# Editing a minibinder against a DUF1257 domain-containing protein

A cysteine lies on a helix of the target, a DUF1257 domain-containing protein from Planctomycetia, flanked by a tyrosine and a valine. This helix and the nearby strands and loops form the site for a minibinder of 82 residues with three helices.

Target sequence: MSHIVTIKTEVRDVEALGLACRRLKLGEPVHETVPLFSGEVSGYAVRLPDWRYPVVFDVDQGQVRYDNFEGRWGEPTHLNRLLQSYCVEKSSHSQCTPCNGFN

Starting binder: EESFLEKLEKKAKSGFSANFLQQFYYILEQINQQYKQYVKELKKKKDKDTKEEIKSFEQVIKENQDFMKAIKKLLKKLKKQQ

A model of the two together, with the target as the first chain:
């Protein structure tokens, strides 16, 4: 049985993810193969406060994965705050300039 | 520290696309659907260790719902200003 949880978050912009981590005073995301308790997961790893294992962002699939081994992985509010910060940073990096008056 | 909503309102006034706000609303809704499904599965287990986990996810669901309401209000403001 796998304890790997997968959430579709549409986090695909590594630069925005890095800025979100920086804003929250987290370490920079590092692309690596992360040994979790239940297995290995590849992607951009981010260590959240009080989390036992890092969360791993698969930016190609727009997913975040983490190990919830024995229900003691960490508080979900820290992950959710990172996702909210990512949205703010992604909004700041909108590629649609106001050349047609909407951005 | 400045709240997340205050940051979004400033970005909207500087002219970033309402399309991003609608996409973020949709993403939050999908995340909450997955959280609600996970909570439903935890409740089926009737394990005493899952009660704390359920409370934690219900808190996050509520926070996301509040952000979604705020995004909807902001989108209404942007439409009225056009």
């Amino acid at each position: 049985m796998s304890h790997i949880v997968t959430i579709k978050t549409e986090v695909r912009d590594v630069e925005a993810l890095g800025l979100a981590c920086r804003r929250l005073k987290l370490g920079e995301p590092v692309h690596e193969t992360v040994p979790l308790f239940s297995g290995e997961v590849s992607g951009y790893a981010v260590r959240l406060p009080d989390w036992r294992y890092p969360v791993v962002f698969d930016v190609d699939q727009g997913q975040v994965r983490y190990d919830n081994f024995e229900g003691r992985w960490g508080e979900p509010t820290h992950l959710n705050r990172l996702l909210q910060s990512y949205c703010v940073e992604k909004s700041s990096h909108s590629q649609c300039t106001p050349c047609n008056g909407f951005n | 520290e400045e709240s997340f909503l205050e940051k979004l309102e400033k970005k909207a006034k500087s002219g970033f696309s309402a399309n991003f706000l609608q996409q973020f609303y949709y993403i939050l809704e999908q995340i909450n659907q997955q959280y609600k499904q996970y909570v439903k599965e935890l409740k089926k287990k009737k394990d005493k260790d899952t009660k704390e986990e359920i409370k934690s996810f219900e808190q996050v669901i509520k926070e996301n719902q509040d952000f979604m309401k705020a995004i909807k209000k902001l989108l209404k403001k942007l439409k009225k200003q056009q």

All structures and binding outcomes here are computed predictions, and none is measured. Each step edits the template, meaning the best design so far, and is compared with it. Edits always refer to the binder.

## 1. N64T

Binder Asn64, in helix 3, hydrogen-bonds to target Asn80 and Gln84. With threonine there, the modelled interaction is essentially unchanged, and the template stays. Thr64 keeps only the bond to Asn80, which suggests that the second bond is dispensable.

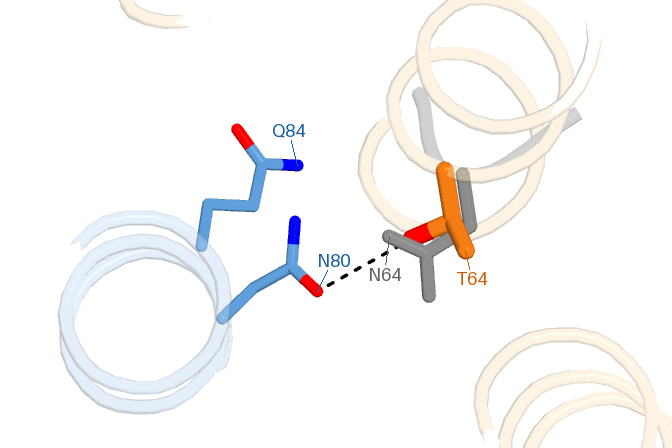
N64T beside target Asn80 and Gln84, with the old side chain gray, the new one orange and target residues blue. These views use one predicted model apiece and draw its polar contacts as dashes; only those that persist from model to model count as bonds in the text.

## 2. K7N + V60Y

Binder Lys7, in helix 1, lies near the like-charged target Arg23, while Val60, in helix 3, rests against target Pro76, Thr77 and Asn80. The pair brings a large predicted loss and is discarded. The variant cannot be placed reliably on the target. Tyrosine may be too bulky for the valine's space, but the edits are not separated.

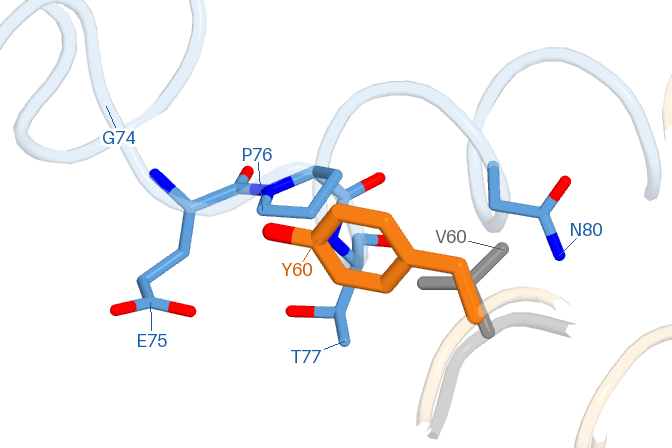
V60Y laid onto the earlier pose, with target Pro76, Thr77 and Asn80.

## 3. F4N

In helix 1, binder Phe4 lies against target Gln84 and Val88. The modelled interface improves, and F4N enters the template. Asn4 hydrogen-bonds to the backbone of target Arg81 and contacts Gln84 and Ser85. This largely polar patch probably suits a small amide better than an aromatic ring.

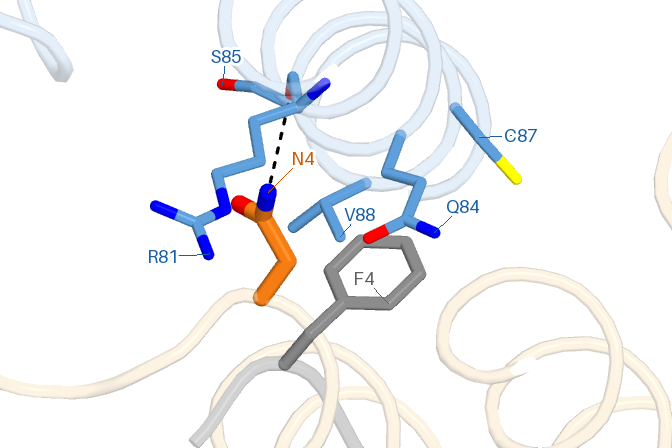
F4N with target Arg81, Gln84, Ser85 and Val88.

## 4. E53M

Binder Glu53, in helix 3, sits against Gly71 in a target loop. The methionine variant outperforms the template in silico, so E53M is carried forward alongside F4N. Met53 only grazes target Glu70, and the benefit may come from removing a negative charge near that glutamate. Elsewhere, binder Phe20 gains contact with target Tyr86, and binder Phe24 with target Gln84.

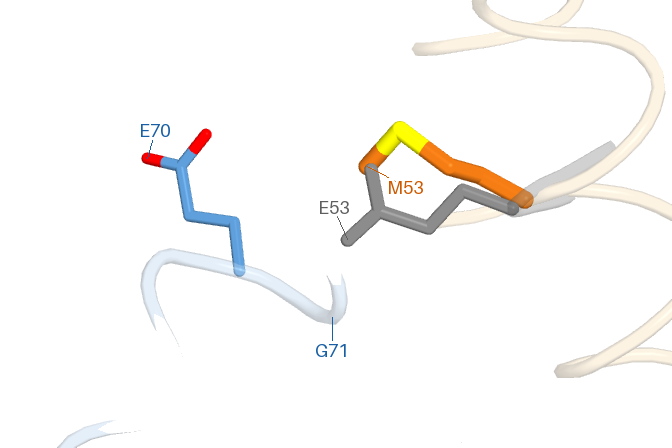
E53M beside target Glu70 and Gly71.

## 5. K7F + K10F

Neither Lys7 nor Lys10, both in binder helix 1, has a persistent target contact in the current template. The modelled interaction gets much weaker, and both edits are dropped. Neither phenylalanine finds a steady partner, the binder shifts, and its Phe20 leaves target Tyr86 and Cys87. Two exposed rings may favor a different placement, though their separate effects are unknown.

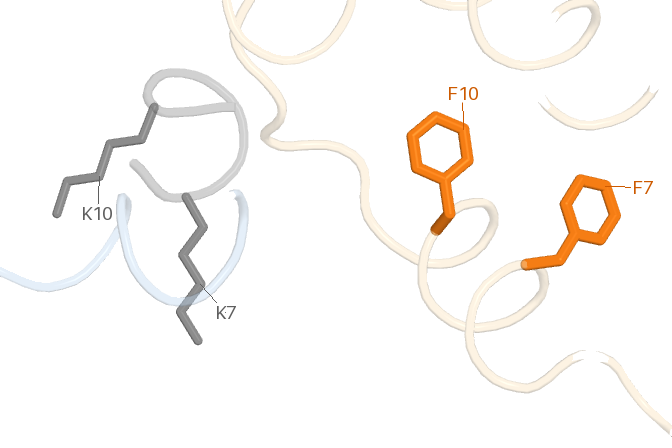
K7F + K10F, with the old binder laid onto the new pose and no target residue close enough to draw.

## 6. F57L + E63Q

In helix 3, binder Phe57 contacts target Pro76, and Glu63 forms a salt bridge with target Arg81. The result is a predicted loss, leaving the template as it is. Leu57 still reaches Pro76, whereas neutral Gln63 merely brushes target Asn80 and Gln84. The missing salt bridge is a plausible cause, but the smaller side chain at 57 could contribute.

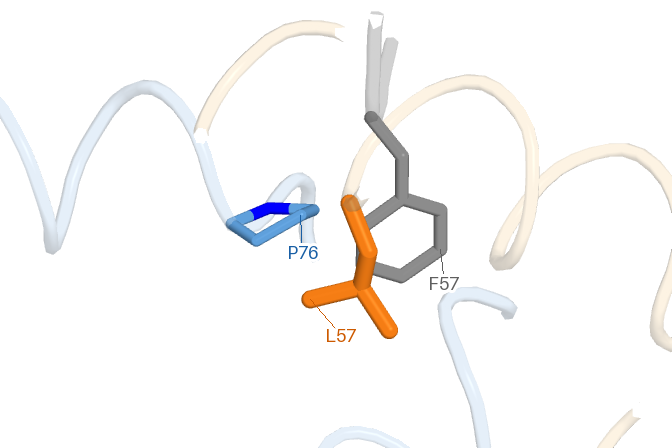
F57L against target Pro76.

## 7. F16I

Binder Phe16, in the loop after helix 1, makes no lasting target contact in the template. The variant performs about equally in silico and is not adopted. Ile16 touches target Ser91, a contact that apparently adds little.

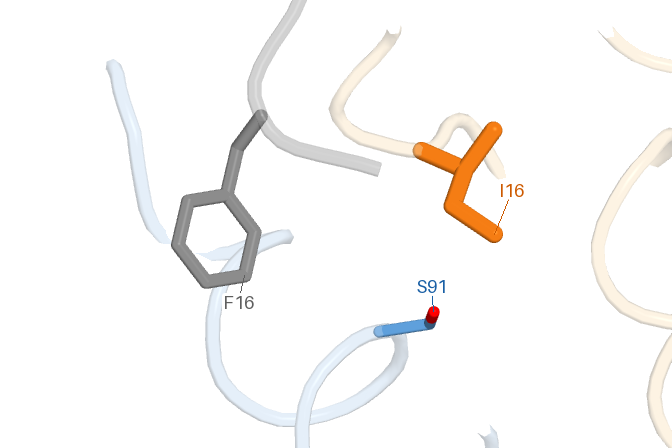
F16I near target Ser91, with the old binder laid onto the new pose.

## 8. N64D

This step returns to binder Asn64 and its hydrogen bonds to target Asn80 and Gln84. The modelled interface deteriorates, so asparagine remains. Asp64 keeps both bonds, and their number therefore cannot explain the result. Since neutral threonine is tolerated, the likely cost is placing a charge in the interface against uncharged partners.

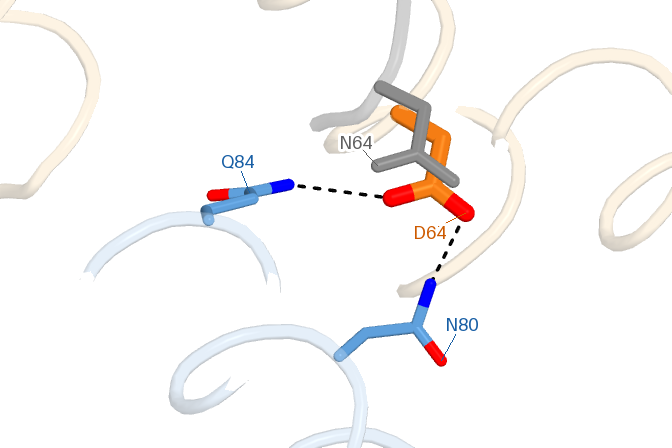
N64D with target Asn80 and Gln84.

## 9. K11T + F24G

Binder Lys11, in the loop after helix 1, skims target Gln95, while Phe24, in helix 2, covers target Leu83, Gln84 and Cys87. There is no clear predicted gain or loss, and the template is retained. Thr11 meets target Ser92, and Gly24 hardly reaches Cys87. The binder moves, bringing its Tyr26 against target Thr9 and Glu10. These new contacts may offset the missing ring, so the step does not show that Phe24 is idle.

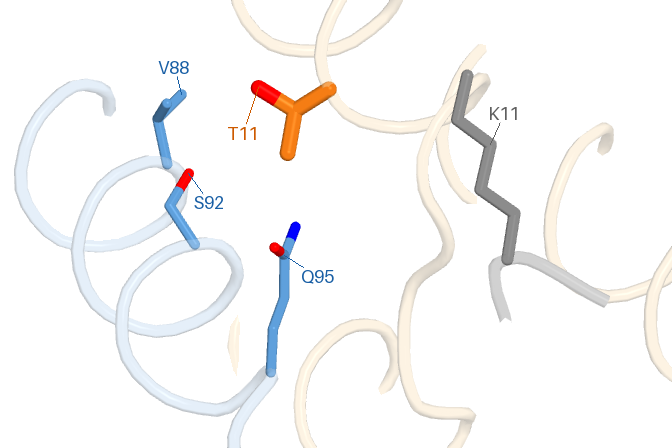
K11T with target Val88, Ser92 and Gln95, with the old binder laid onto the new pose.

## 10. F20T

Binder Phe20, in helix 2, nestles against target Tyr86, Cys87 and Lys90. With threonine, the design underperforms in silico and is set aside. Thr20 makes only glancing contact with target Ser91 and Ser94, and binder Phe24 loses target Leu83 and Gln84. Threonine seems too small to span the surface that the ring covers.

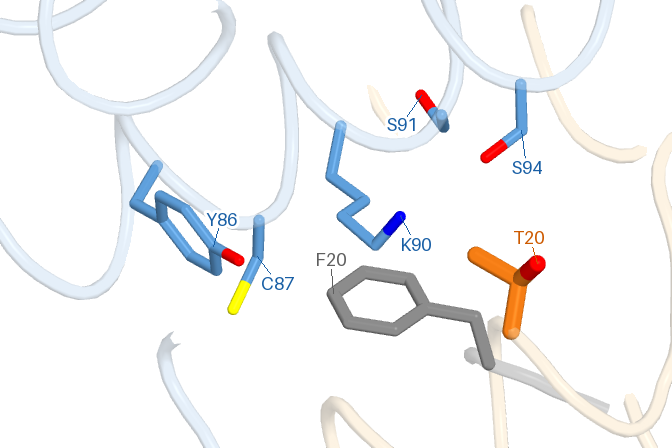
F20T with target Tyr86, Cys87, Lys90, Ser91 and Ser94.

## 11. F20Q + Q59H

Binder Phe20 gives up its ring over target Tyr86, Cys87 and Lys90, and Gln59, which touches target Thr77 from helix 3, becomes histidine. The modelled interaction gets weaker, and neither edit is kept. In a shifted pose, Gln20 just reaches target Lys90 and Ser91, and His59 only grazes Thr77. This agrees with a preference for a large nonpolar residue at 20, although Q59H may share responsibility.

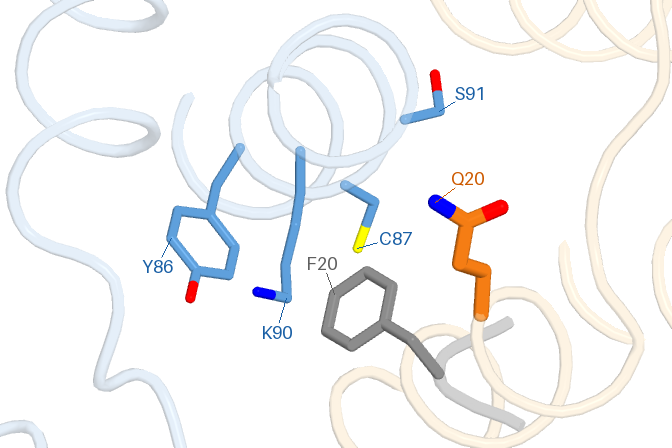
F20Q with target Tyr86, Cys87, Lys90 and Ser91.

## 12. K10R

Binder Lys10, in helix 1, has no regular partner on the target. The modelled interface holds level, and the template stands. Arg10 also lacks a steady contact, as might be expected of a swap that preserves charge away from the interface.

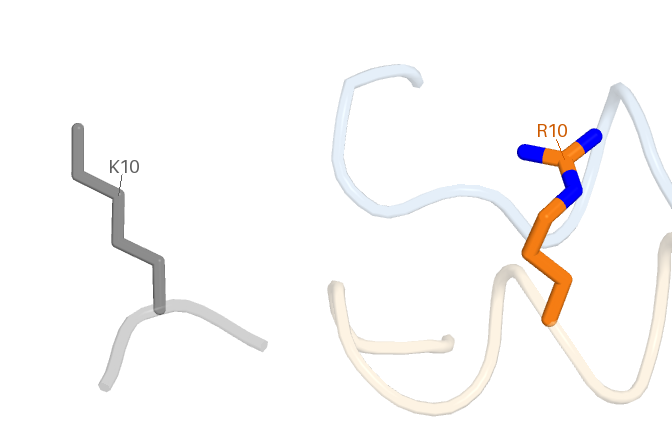
K10R, with the old binder laid onto the new pose and no target residue near enough to show.

## 13. I27M

From helix 2, binder Ile27 contacts target Thr9 and Glu10. Predicted binding is much the same, so the edit is not taken up. Met27 keeps Thr9 and exchanges Glu10 for target Leu83, while binder Phe24 loses target Gln84. The position appears to accept nonpolar side chains of different shapes.

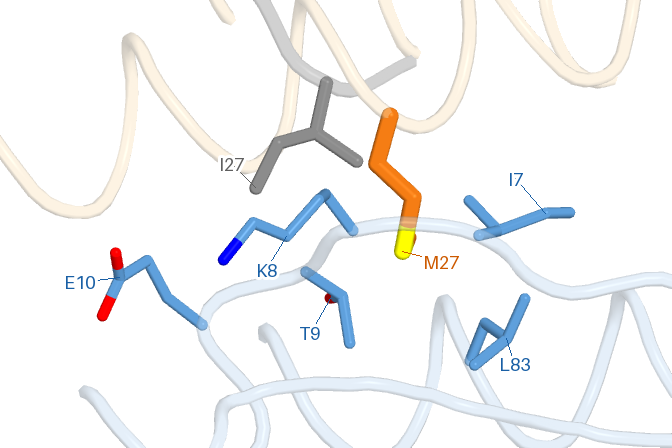
I27M with target Thr9, Glu10 and Leu83.

## 14. F67Y

Binder Phe67, in helix 3, lies across target Gln84, Cys87 and Val88. Adding a hydroxyl gives a predicted loss, and phenylalanine stays. Tyr67 retains only Gln84, and the binder is displaced. The nonpolar surface of Cys87 and Val88 probably offers the hydroxyl neither room nor a good partner.

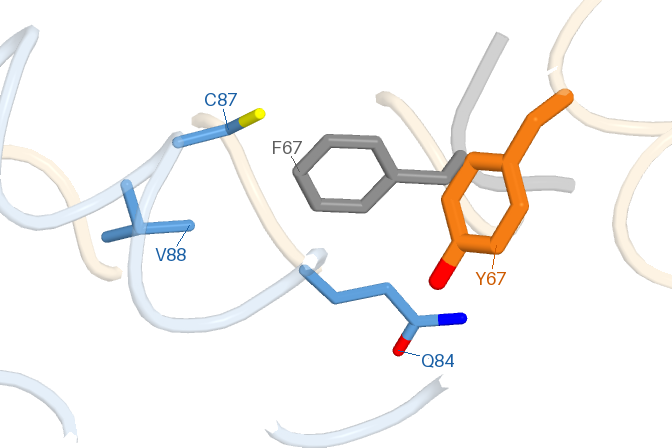
F67Y with target Gln84, Cys87 and Val88.

## 15. Y35L

Binder Tyr35, in helix 2, lightly touches target Tyr66 and Pro76. The leucine variant underperforms in silico by a wide margin and is discarded. Leu35 has no persistent target contact. Losing such light contacts hardly explains the size of the effect, and the tyrosine may also support the binder's own structure.

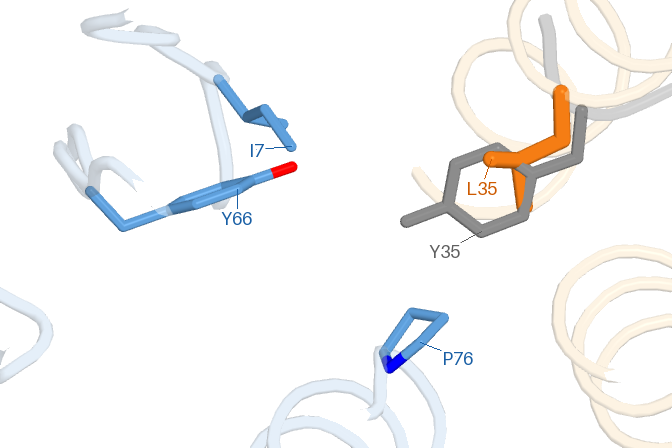
Y35L with target Ile7, Tyr66 and Pro76.

## 16. F24W + E63L

Binder Phe24 covers target Leu83, Gln84 and Cys87, and binder Glu63 pairs with target Arg81. The modelled interface deteriorates, and the template is unchanged. Trp24 contacts Leu83, Cys87 and target Tyr86, which binder Phe20 now loses. Leu63 only skims target Asn80 and Gln84. Competition between the rings or the broken salt bridge could each account for the result.

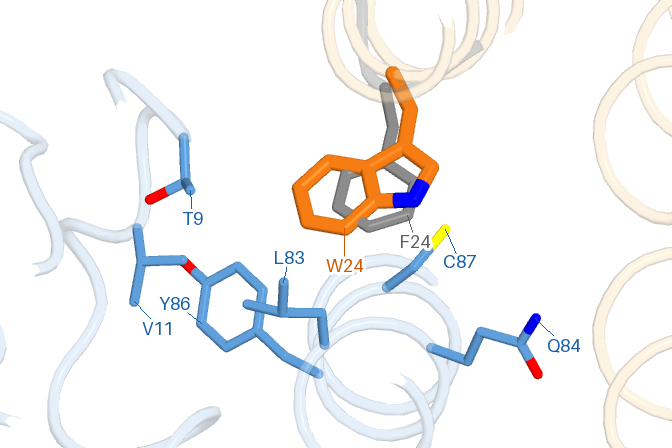
F24W with target Leu83, Gln84, Tyr86 and Cys87.

## 17. K7L + I27L

Binder Lys7 has no steady target contact, and binder Ile27 touches target Thr9 and Glu10. The modelled interaction gets stronger, and both edits join F4N and E53M in the template. Leu7 settles against target Arg23 and Val88, while Leu27 keeps only Thr9. Leucine at 7 removes a like charge near the arginine and adds nonpolar contact that phenylalanine did not make in step 5. That is a plausible explanation, but neither edit is tested alone.

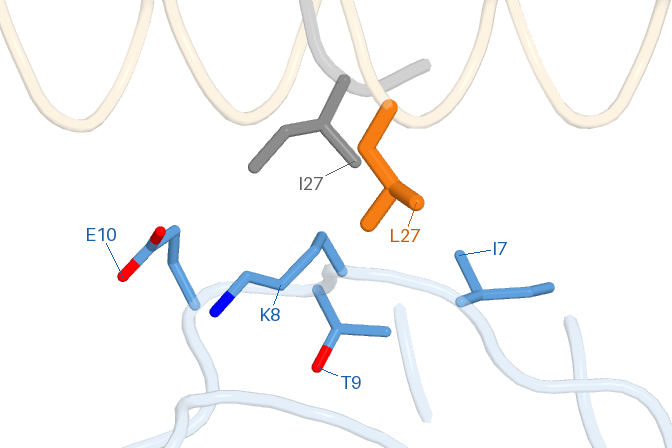
I27L with target Ile7, Lys8, Thr9 and Glu10.

## 18. F24Y

In the updated template, binder Phe24 still rests on target Leu83, Gln84 and Cys87. A large predicted loss follows, and the edit is dropped. Tyr24 keeps Cys87 and hydrogen-bonds to the backbone of Leu83, but no longer lies against Leu83 or Gln84. Binder Phe20 also loses target Tyr86. Accommodating the hydroxyl may disturb more packing than the new bond repays.

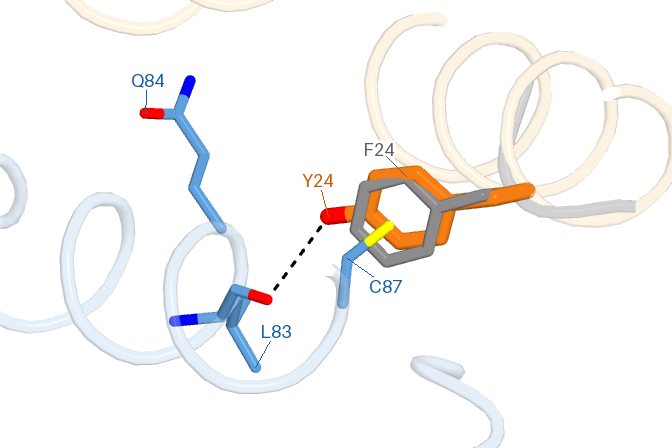
F24Y with target Leu83, Gln84 and Cys87, with the old binder laid onto the new pose.

## The resulting design and the target's preferences

The best design comes from step 17 and carries F4N, K7L, I27L and E53M. It far outperforms the starting binder in silico, and its interface is predicted with confidence.

Final binder: EESNLELLEKKAKSGFSANFLQQFYYLLEQINQQYKQYVKELKKKKDKDTKEMIKSFEQVIKENQDFMKAIKKLLKKLKKQQ

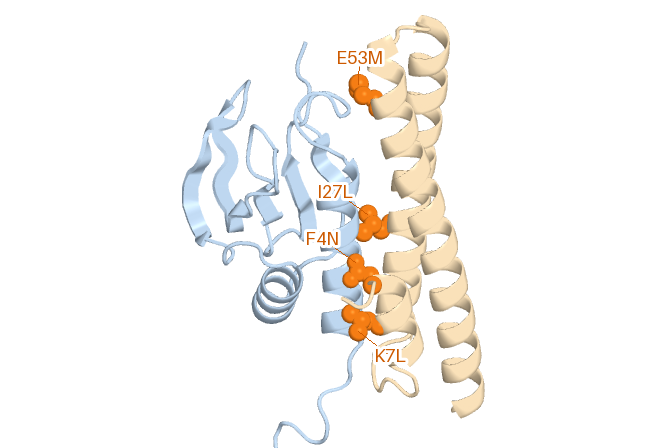
The final complex, with the target pale blue, the binder pale orange and side chains that differ from the start as orange spheres.

The predictions favor a nonpolar cluster around target Cys87, made by binder Phe20, Phe24 and Phe67. Small or polar residues at 20 and tyrosine at 24 or 67 are best avoided. Glycine at 24 is tolerated only as tested, together with K11T and in a shifted pose.

Around this cluster, the favored binder residues are a small amide at 4, reaching the backbone of target Arg81, and a neutral polar residue rather than aspartate at 64, facing target Asn80. Glu63 pairs with Arg81, and both variants lacking it fare worse, though each carries a second edit.

Toward target Glu70 and Pro76, the models prefer methionine to glutamate at binder position 53 and strongly prefer tyrosine to leucine at 35. Compact Val60 and aromatic Phe57 are worth retaining, on the evidence of paired edits only. Leucines at 7 and 27, against target Val88 and Thr9 respectively, are favored as a pair, whereas phenylalanines together at 7 and 10 should be avoided.